Tuning a nanobody against a helix-turn-helix protein

The target is a helix-turn-helix protein from Algoriphagus faecimaris.

Target sequence: MGDFKKTDMENSLQTQYRNLFQDMTEEDSIEIKASVLALQFLGLVDEKMKETGMKKKELADQIGTSVSYLTQLFRGDQKPSWEVLAKMSIVLGLEFRVTLGQ

Starting nanobody, numbered sequentially along the chain: QVKLEESGGGSVQTGGSLRLTCAASGRSLRNYVVGWFRQAPGKEREFVSGIIVVIGKTGYADSVKGRFTISRDNAKNTVDLQMNSLKPEDTAIYYCAAVLLADILQVPEDLVYWGQGTQVTVSS

Predicted complex (target, then binder):
């Protein structure tokens, strides 16, 4: 019985997942970057809701949308518009700040 | 956090088919890269297939190419593995695993979300 070291497993996983990113079209790359951006903004919104105890229904009511739409956003099924992010920012007292990554 | 549950395992004869499902709750799999892995008794866990869910791009281990197909269903928040032309060598516990798309370049073990595993047994 051979043992599988944690480091070896992590390297194999990382290599296999990275291989999926090879030979992507420009359209694919744009979609991935857009999804990551949306996730980053909505992740901060989710953190703020957790801090303040605001529930999804309450946020939906205050920004004038449905719980279903917010559920789709936080599941990643849709991306928020800039207007929706602005409304969330106002309601939650959340200020987005953007910096260039390295 | 995303929580994963595998289903669809079982016993079949050589040449048979099974369909495994990885169902997610908590987060949409659309934001993840999802993989199927398997581990036979006494062997190391090995990659079987993977999918970048948001764009549907797939990859396969050489040993399963042409026999297995990975697919997504965003409405059900699932990723499936259709396994055809099964061989005794495919006998293993199959696991699904998810890594957040934003974290893919840094895949430490504590950022990988694993299901509980489902047994697939292929008899001669």
């Amino acid at each position: 019985m051979g043992d599988f070291k944690k480091t070896d497993m992590e390297n194999s996983l990382q290599t296999q997942y990275r291989n999926l990113f090879q030979d992507m079209t420009e359209e694919d790359s744009i979609e991935i970057k857009a999804s990551v951006l949306a996730l980053q903004f909505l992740g901060l919104v989710d953190e703020k809701m957790k801090e303040t105890g605001m529930k999804k229904k309450e946020l939906a009511d205050q920004i004038g949308t449905s719980v279903s739409y917010l559920t789709q956003l936080f599941r990643g099924d849709q991306k928020p518009s800039w207007e929706v992010l602005a409304k969330m920012s106002i309601v939650l007292g959340l200020e987005f700040r953007v910096t260039l990554g390295q | 956090q995303v929580k994963l549950e595998e289903s669809g395992g079982g016993s079949v004869q050589t040449g048979g088919s099974l369909r495994l499902t990885c169902a997610a709750s908590g987060r949409s799999l659309r934001n993840y890269v999802v993989g199927w892995f398997r581990q036979a008794p006494g062997k190391e866990r090995e990659f079987v297939s993977g999918i970048i869910v948001v764009i549907g791009k797939t990859g396969y281990a050489d040993s399963v190419k042409g026999r297995f197909t990975i697919s997504r269903d965003n409405a059900k928040n699932t990723v499936d593995l259709q396994m055809n032309s099964l061989k005794p060598e495919d006998t293993a516990i199959y696991y699904c695993a998810a890594v957040l798309l934003a974290d893919i370049l840094q895949v430490p073990e504590d950022l990988v979300y694993w299901g509980q595993g489902t047994q697939v047994t292929v008899s001669s």

All structures and binding outcomes here are computed estimates, and none has been measured.

The first trial makes Ile52→Pro + Gly59→Tyr in the binder's CDR2, where Ile52 rests against target Leu20 and Phe21 and Gly59 grazes Leu20. Would this variant be preferred over the starting design? Result: no, the start is predicted to bind better and remains the working design. The variant cannot be placed reliably on the target. Proline may distort the loop, or tyrosine may crowd it.

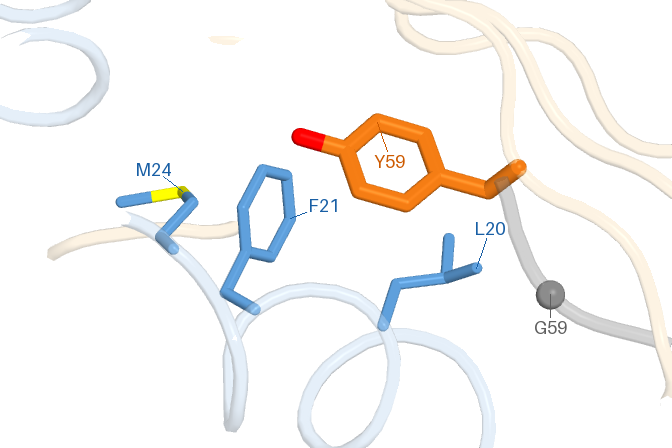
Gly59→Tyr near target Leu20, Phe21 and Met24, with the old side chain gray, the new one orange and target residues blue. These views use one predicted model apiece and draw its polar contacts as dashes; the discussion ignores those that don't recur across predictions.

Ala102 in the binder's CDR3 only brushes target Val36. Could Ala102→Thr boost affinity? Result: yes, the predicted gain is large, and the edit joins the working design. Threonine meets both Val36 and Leu39, so its branched side chain probably fills space that alanine leaves open on this hydrophobic helix face.

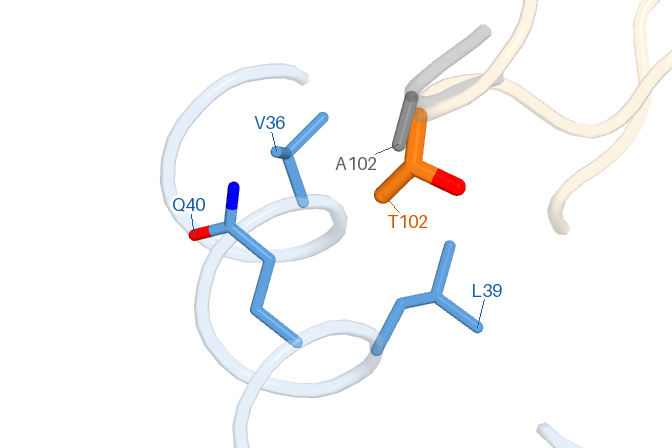
Ala102→Thr beside target Val36, Leu39 and Gln40.

Binder Arg30 in CDR1 forms a salt bridge with target Glu31, though it lies near the like-charged Lys79, and Val99 in CDR3 touches target Tyr17. Does Arg30→Gly + Val99→Ser bring stronger binding? Result: no, predicted binding weakens sharply. The salt bridge disappears, and binder Thr102 loses target Leu39. Ser99 still meets Tyr17, but is smaller and polar. Either edit could be responsible.

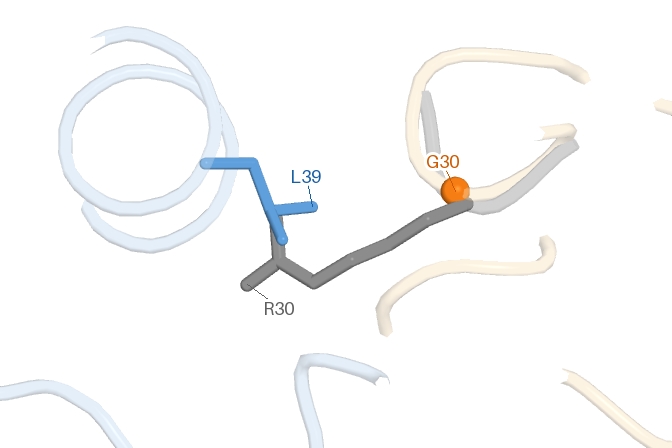
Arg30→Gly near target Leu39, with the old binder laid onto the new pose.

Binder Ile55 in CDR2 lies against target Asp28, Glu31 and Ile32, and Val107 in CDR3 against target Gln14. Does Ile55→Val + Val107→Ser impair binding? Result: no, predicted binding improves, and both edits are kept. Val55 holds the same partners, while Ser107 makes a backbone hydrogen bond to target Arg18 and binder Leu105 loses one. Binder Ile104 and Leu105 gain packing, suggesting that CDR3 settles more snugly, though neither edit is tested alone.

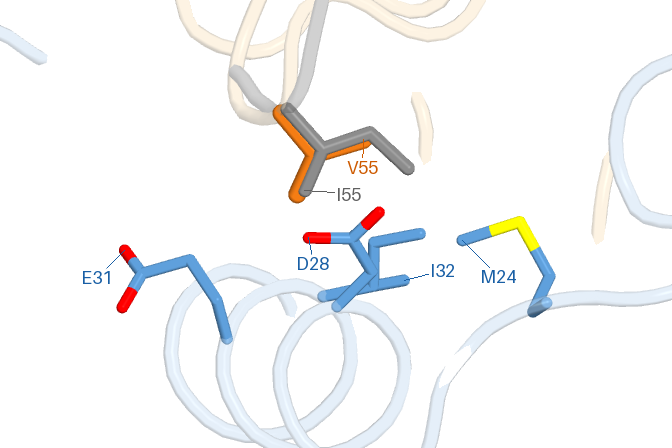
Ile55→Val among target Met24, Asp28, Glu31 and Ile32.

Binder Arg27 in CDR1 hydrogen-bonds to the backbone of target Phe74, and Asp110 in CDR3 to target Gln14. Where does Arg27→Tyr + Asp110→Pro land relative to the working design? Result: above it in predicted binding, so both edits carry forward. Tyr27 lies against target Arg75 and Pro110 against Gln14, without either hydrogen bond. An aromatic ring may suit that arginine better than another positive charge, and proline may steady CDR3.

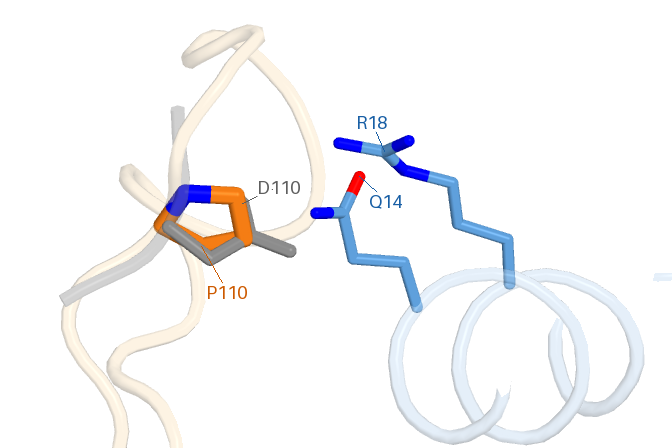
Asp110→Pro near target Gln14 and Arg18.

Binder Tyr27 now touches target Arg75, while Ile104 nestles against target Tyr17, Arg18 and Phe21, with a backbone hydrogen bond to Arg18. Would Tyr27→Gln + Ile104→Tyr be preferred? Result: no, the working design is predicted to bind far better. Gln27 finds no lasting partner, and binder Ser28 loses its backbone bond to Arg75. Tyr104 still reaches Tyr17 and Phe21, but binder Ser107 lets go of Arg18. Both loops appear disturbed.

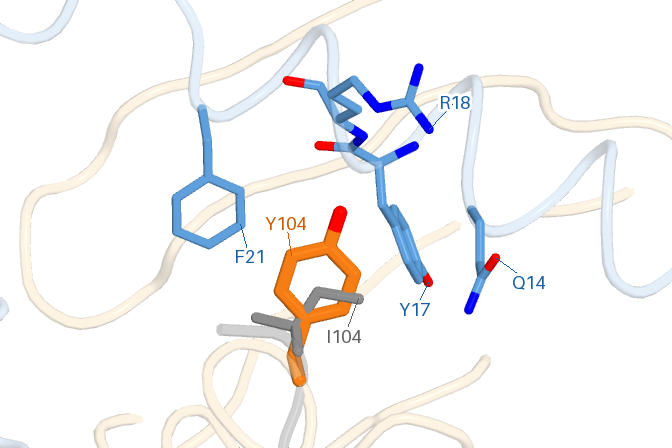
Ile104→Tyr among target Gln14, Tyr17, Arg18 and Phe21.

In the binder's CDR1, Gly26 skims target Arg75 and the backbone of Gly35 hydrogen-bonds to target Tyr17. Could Gly26→Glu + Gly35→Ser raise affinity? Result: no, predicted affinity falls. Glu26 forms no salt bridge with Arg75. Tyr17 loses its hydrogen bond to position 35 and its contacts with binder framework residues Phe37 and Phe47, perhaps because serine intrudes on its space.

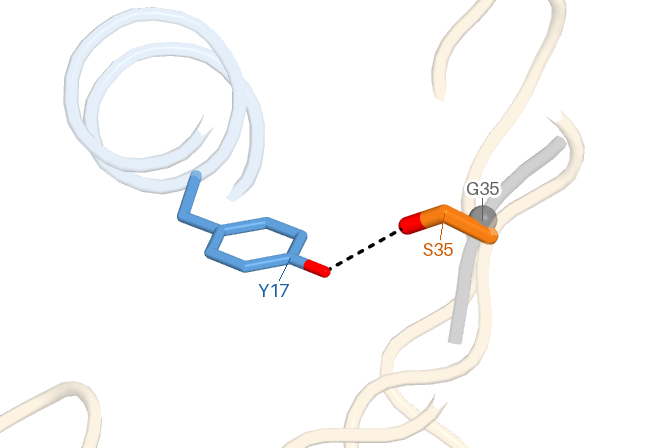
Gly35→Ser beside target Tyr17.

Does Ile104→Gly, removing the binder side chain that meets target Tyr17, Arg18 and Phe21, strengthen binding? Result: no, modelled binding weakens. Glycine keeps no stable contact, and binder Ser107 loses its bond to Arg18. Isoleucine probably both covers the aromatic patch and holds the loop in place.

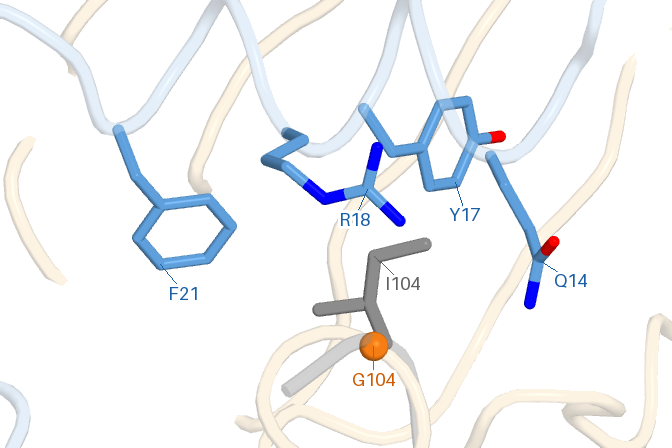
Ile104→Gly near target Gln14, Tyr17, Arg18 and Phe21.

Binder Tyr27 and Pro110 lean on target Arg75 and Gln14, respectively. Does Tyr27→Arg + Pro110→Glu impair binding? Result: yes, it is predicted to. Both contacts survive, and Glu110 even adds a hydrogen bond to Gln14, so the contacts do not explain the decline. As before, the uncharged pair fares better than an arginine and an acid.

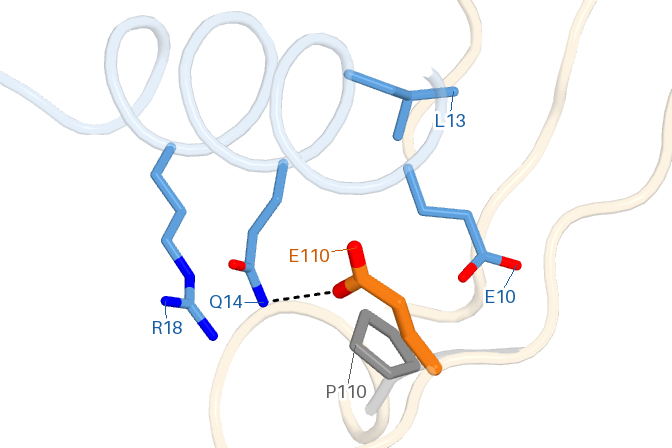
Pro110→Glu near target Glu10, Leu13, Gln14 and Arg18.

Binder Thr58 in CDR2 makes only glancing contact with target Leu20. Where does Thr58→Ile land? Result: about on par in predicted binding, and the working design stays unchanged. Isoleucine gets no better hold on Leu20, so the extra hydrophobic surface probably goes unused.

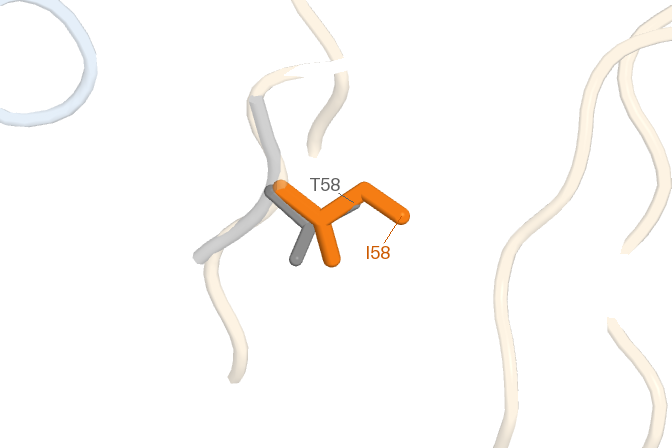
Thr58→Ile, with no target residue close enough to be drawn.

Would Ile104→Pro, at the binder position touching target Tyr17, Arg18 and Phe21, be preferred? Result: no, the working design is expected to bind better. Like glycine, proline holds no lasting contact, and binder Ser107 again loses Arg18. Its ring likely lacks isoleucine's reach and may bend the loop.

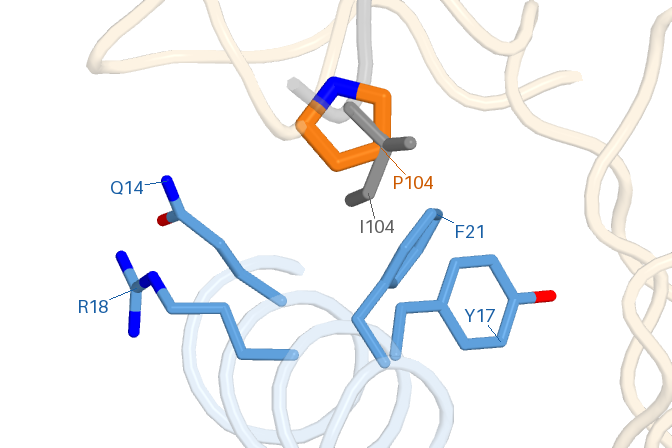
Ile104→Pro near target Gln14, Tyr17, Arg18 and Phe21.

Binder Gly50 in CDR2 hardly reaches target Leu20. Could Gly50→Ser boost affinity? Result: no, predicted binding stays about level, and the edit is not kept. Serine touches target Tyr17 and Leu20, but binder Phe47 loses Tyr17, so the gains and losses may cancel.

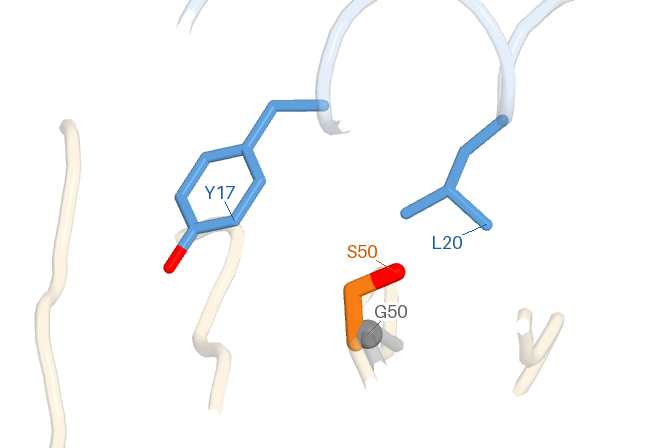
Gly50→Ser beside target Tyr17 and Leu20.

Binder Thr102 sits on target Val36 and Leu39, and the backbone of Ser107 bonds to target Arg18. Does Thr102→Lys + Ser107→Pro bring stronger binding? Result: no, computed binding is weaker. Lys102 keeps only Val36, and Pro107 has no steady partner. A charged side chain may suit the hydrophobic patch poorly, and proline has no backbone NH to donate; either could matter.

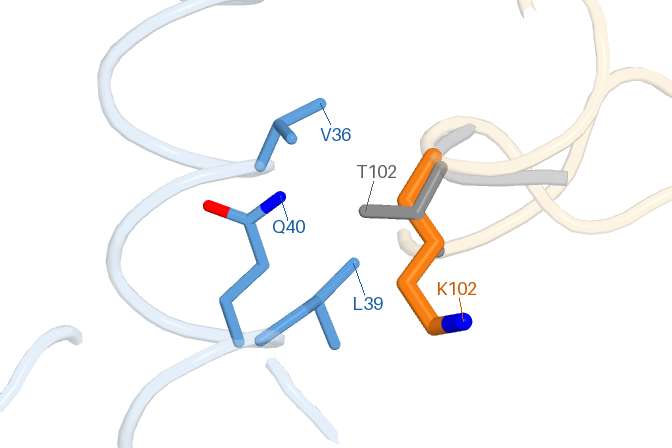
Thr102→Lys near target Val36, Leu39 and Gln40.

Binder Ser28 in CDR1 pairs backbone to backbone with target Arg75, touches Gly76 and hydrogen-bonds to Asp77. Does Ser28→Lys impair binding? Result: yes, predicted binding drops. Both hydrogen bonds vanish, and lysine places its positive charge beside Arg75 without pairing with Asp77. This target loop seems to suit a small polar neighbor.

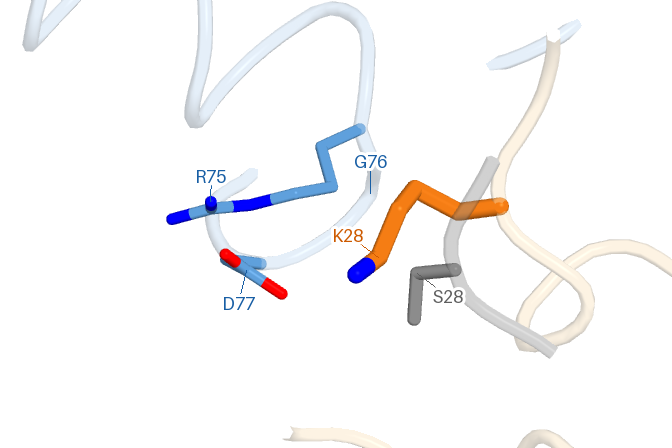
Ser28→Lys beside target Arg75, Gly76 and Asp77.

Binder Val34 in CDR1 and Ile51 in CDR2 scarcely touch target Tyr17 and Leu20, respectively. Where does Val34→Leu + Ile51→Tyr land? Result: far below the working design in predicted binding. Both positions remain marginal, yet binder Tyr27 and Ser28 lose their original contacts with target Arg75, and Val54 loses target Glu31. These positions usually face a nanobody's core, so added bulk may displace the loops.

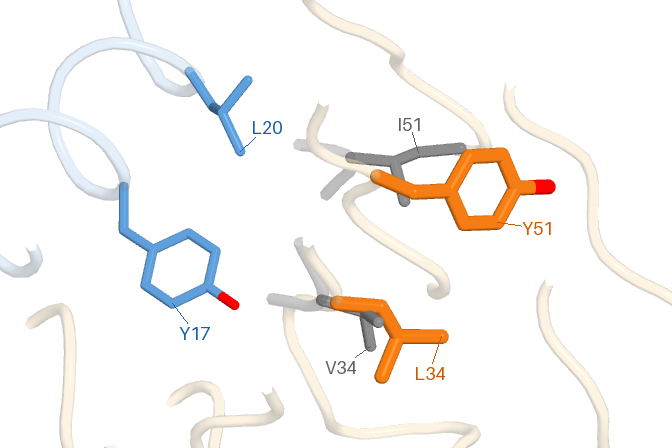
Val34→Leu + Ile51→Tyr near target Tyr17 and Leu20.

Binder Val99 meets target Tyr17, and Ile104 meets Tyr17, Arg18 and Phe21. Would Val99→Phe + Ile104→Leu be preferred? Result: no, the prediction favors the working design. Leu104 keeps all of isoleucine's partners, and Phe99 adds target Leu13 and Gln14. The contacts offer no explanation, a reminder that touching more residues need not mean fitting better.

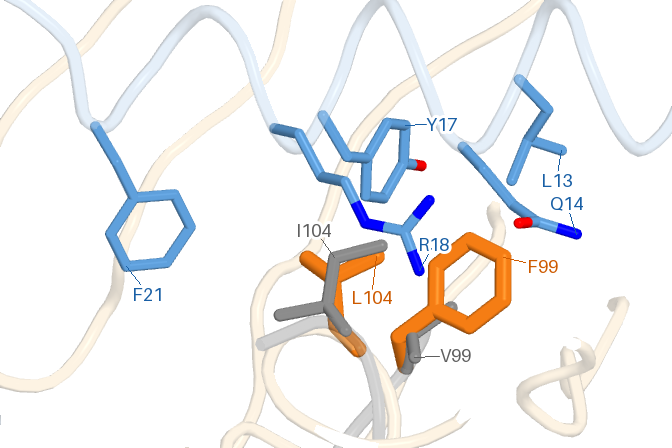
Val99→Phe + Ile104→Leu among target Leu13, Gln14, Tyr17, Arg18 and Phe21.

Could Gly35→Ser alone, at the binder position whose backbone bonds to target Tyr17, boost affinity? Result: no, it lowers predicted affinity even without Gly26→Glu. Tyr17 loses its hydrogen bonds to the binder backbone at 35 and Ala97, along with its packing against Phe37 and Phe47. Glycine apparently leaves room that the target's ring needs.

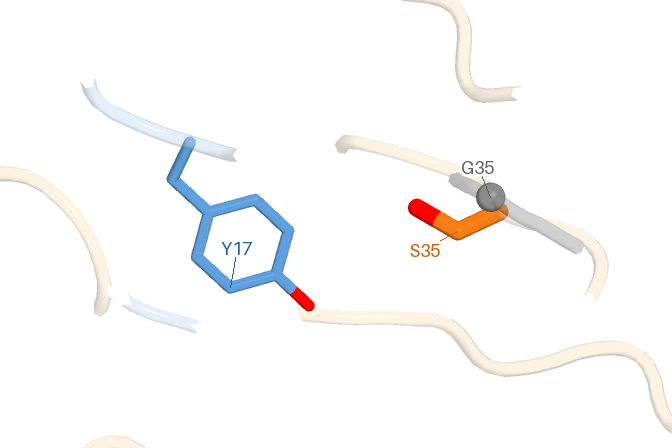
Gly35→Ser on its own beside target Tyr17.

Binder Ile51 grazes target Leu20, and Leu105 in CDR3 rests on target Phe21. Does Ile51→Val + Leu105→Tyr strengthen binding? Result: no, predicted binding weakens. Val51 stays peripheral and Tyr105 adds target Ile32, but binder Ile104 stops packing against target Arg18 and Tyr27 loses target Arg75. The larger ring may shift CDR3, or valine may loosen the core.

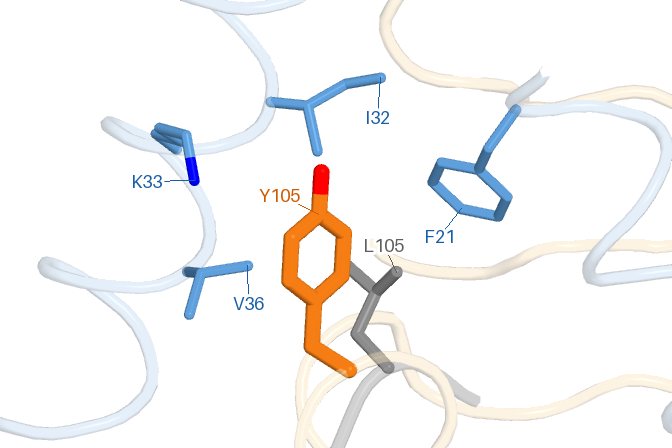
Leu105→Tyr near target Phe21, Ile32, Lys33 and Val36.

The best design carries Arg27→Tyr + Ile55→Val + Ala102→Thr + Val107→Ser + Asp110→Pro. It is predicted to bind far better than the start, with a confidently modelled interface.

Final sequence: QVKLEESGGGSVQTGGSLRLTCAASGYSLRNYVVGWFRQAPGKEREFVSGIIVVVGKTGYADSVKGRFTISRDNAKNTVDLQMNSLKPEDTAIYYCAAVLLTDILQSPEPLVYWGQGTQVTVSS

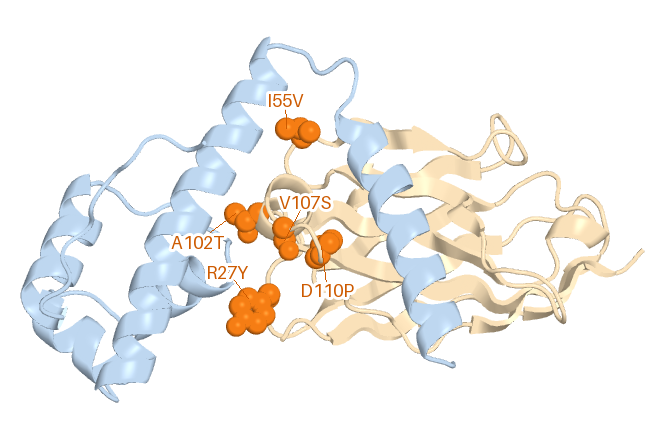
The final complex, with the target pale blue, the binder pale orange and the side chains that differ from the start as orange spheres.

The predictions favor a binder that surrounds target Tyr17 and Phe21 with hydrophobic side chains, including Val33, Phe37, Phe47, Ile52, Val99 and Leu105. Above all, they favor keeping Ile104 against these rings and Gly35 to leave room for Tyr17. On the next target helix, they favor compact, branched Thr102 against Val36 and Leu39, and the better designs retain Arg30 opposite target Glu31. At the target's Arg75 loop they favor small, polar Ser28. Tyr27 with Pro110, and Val55 with Ser107, are supported only as pairs.

The predictions argue against serine at binder position 35, glycine or proline at 104, lysine at 28, and enlarging 34 and 51 together. They show little to gain from isoleucine at 58 or serine at 50.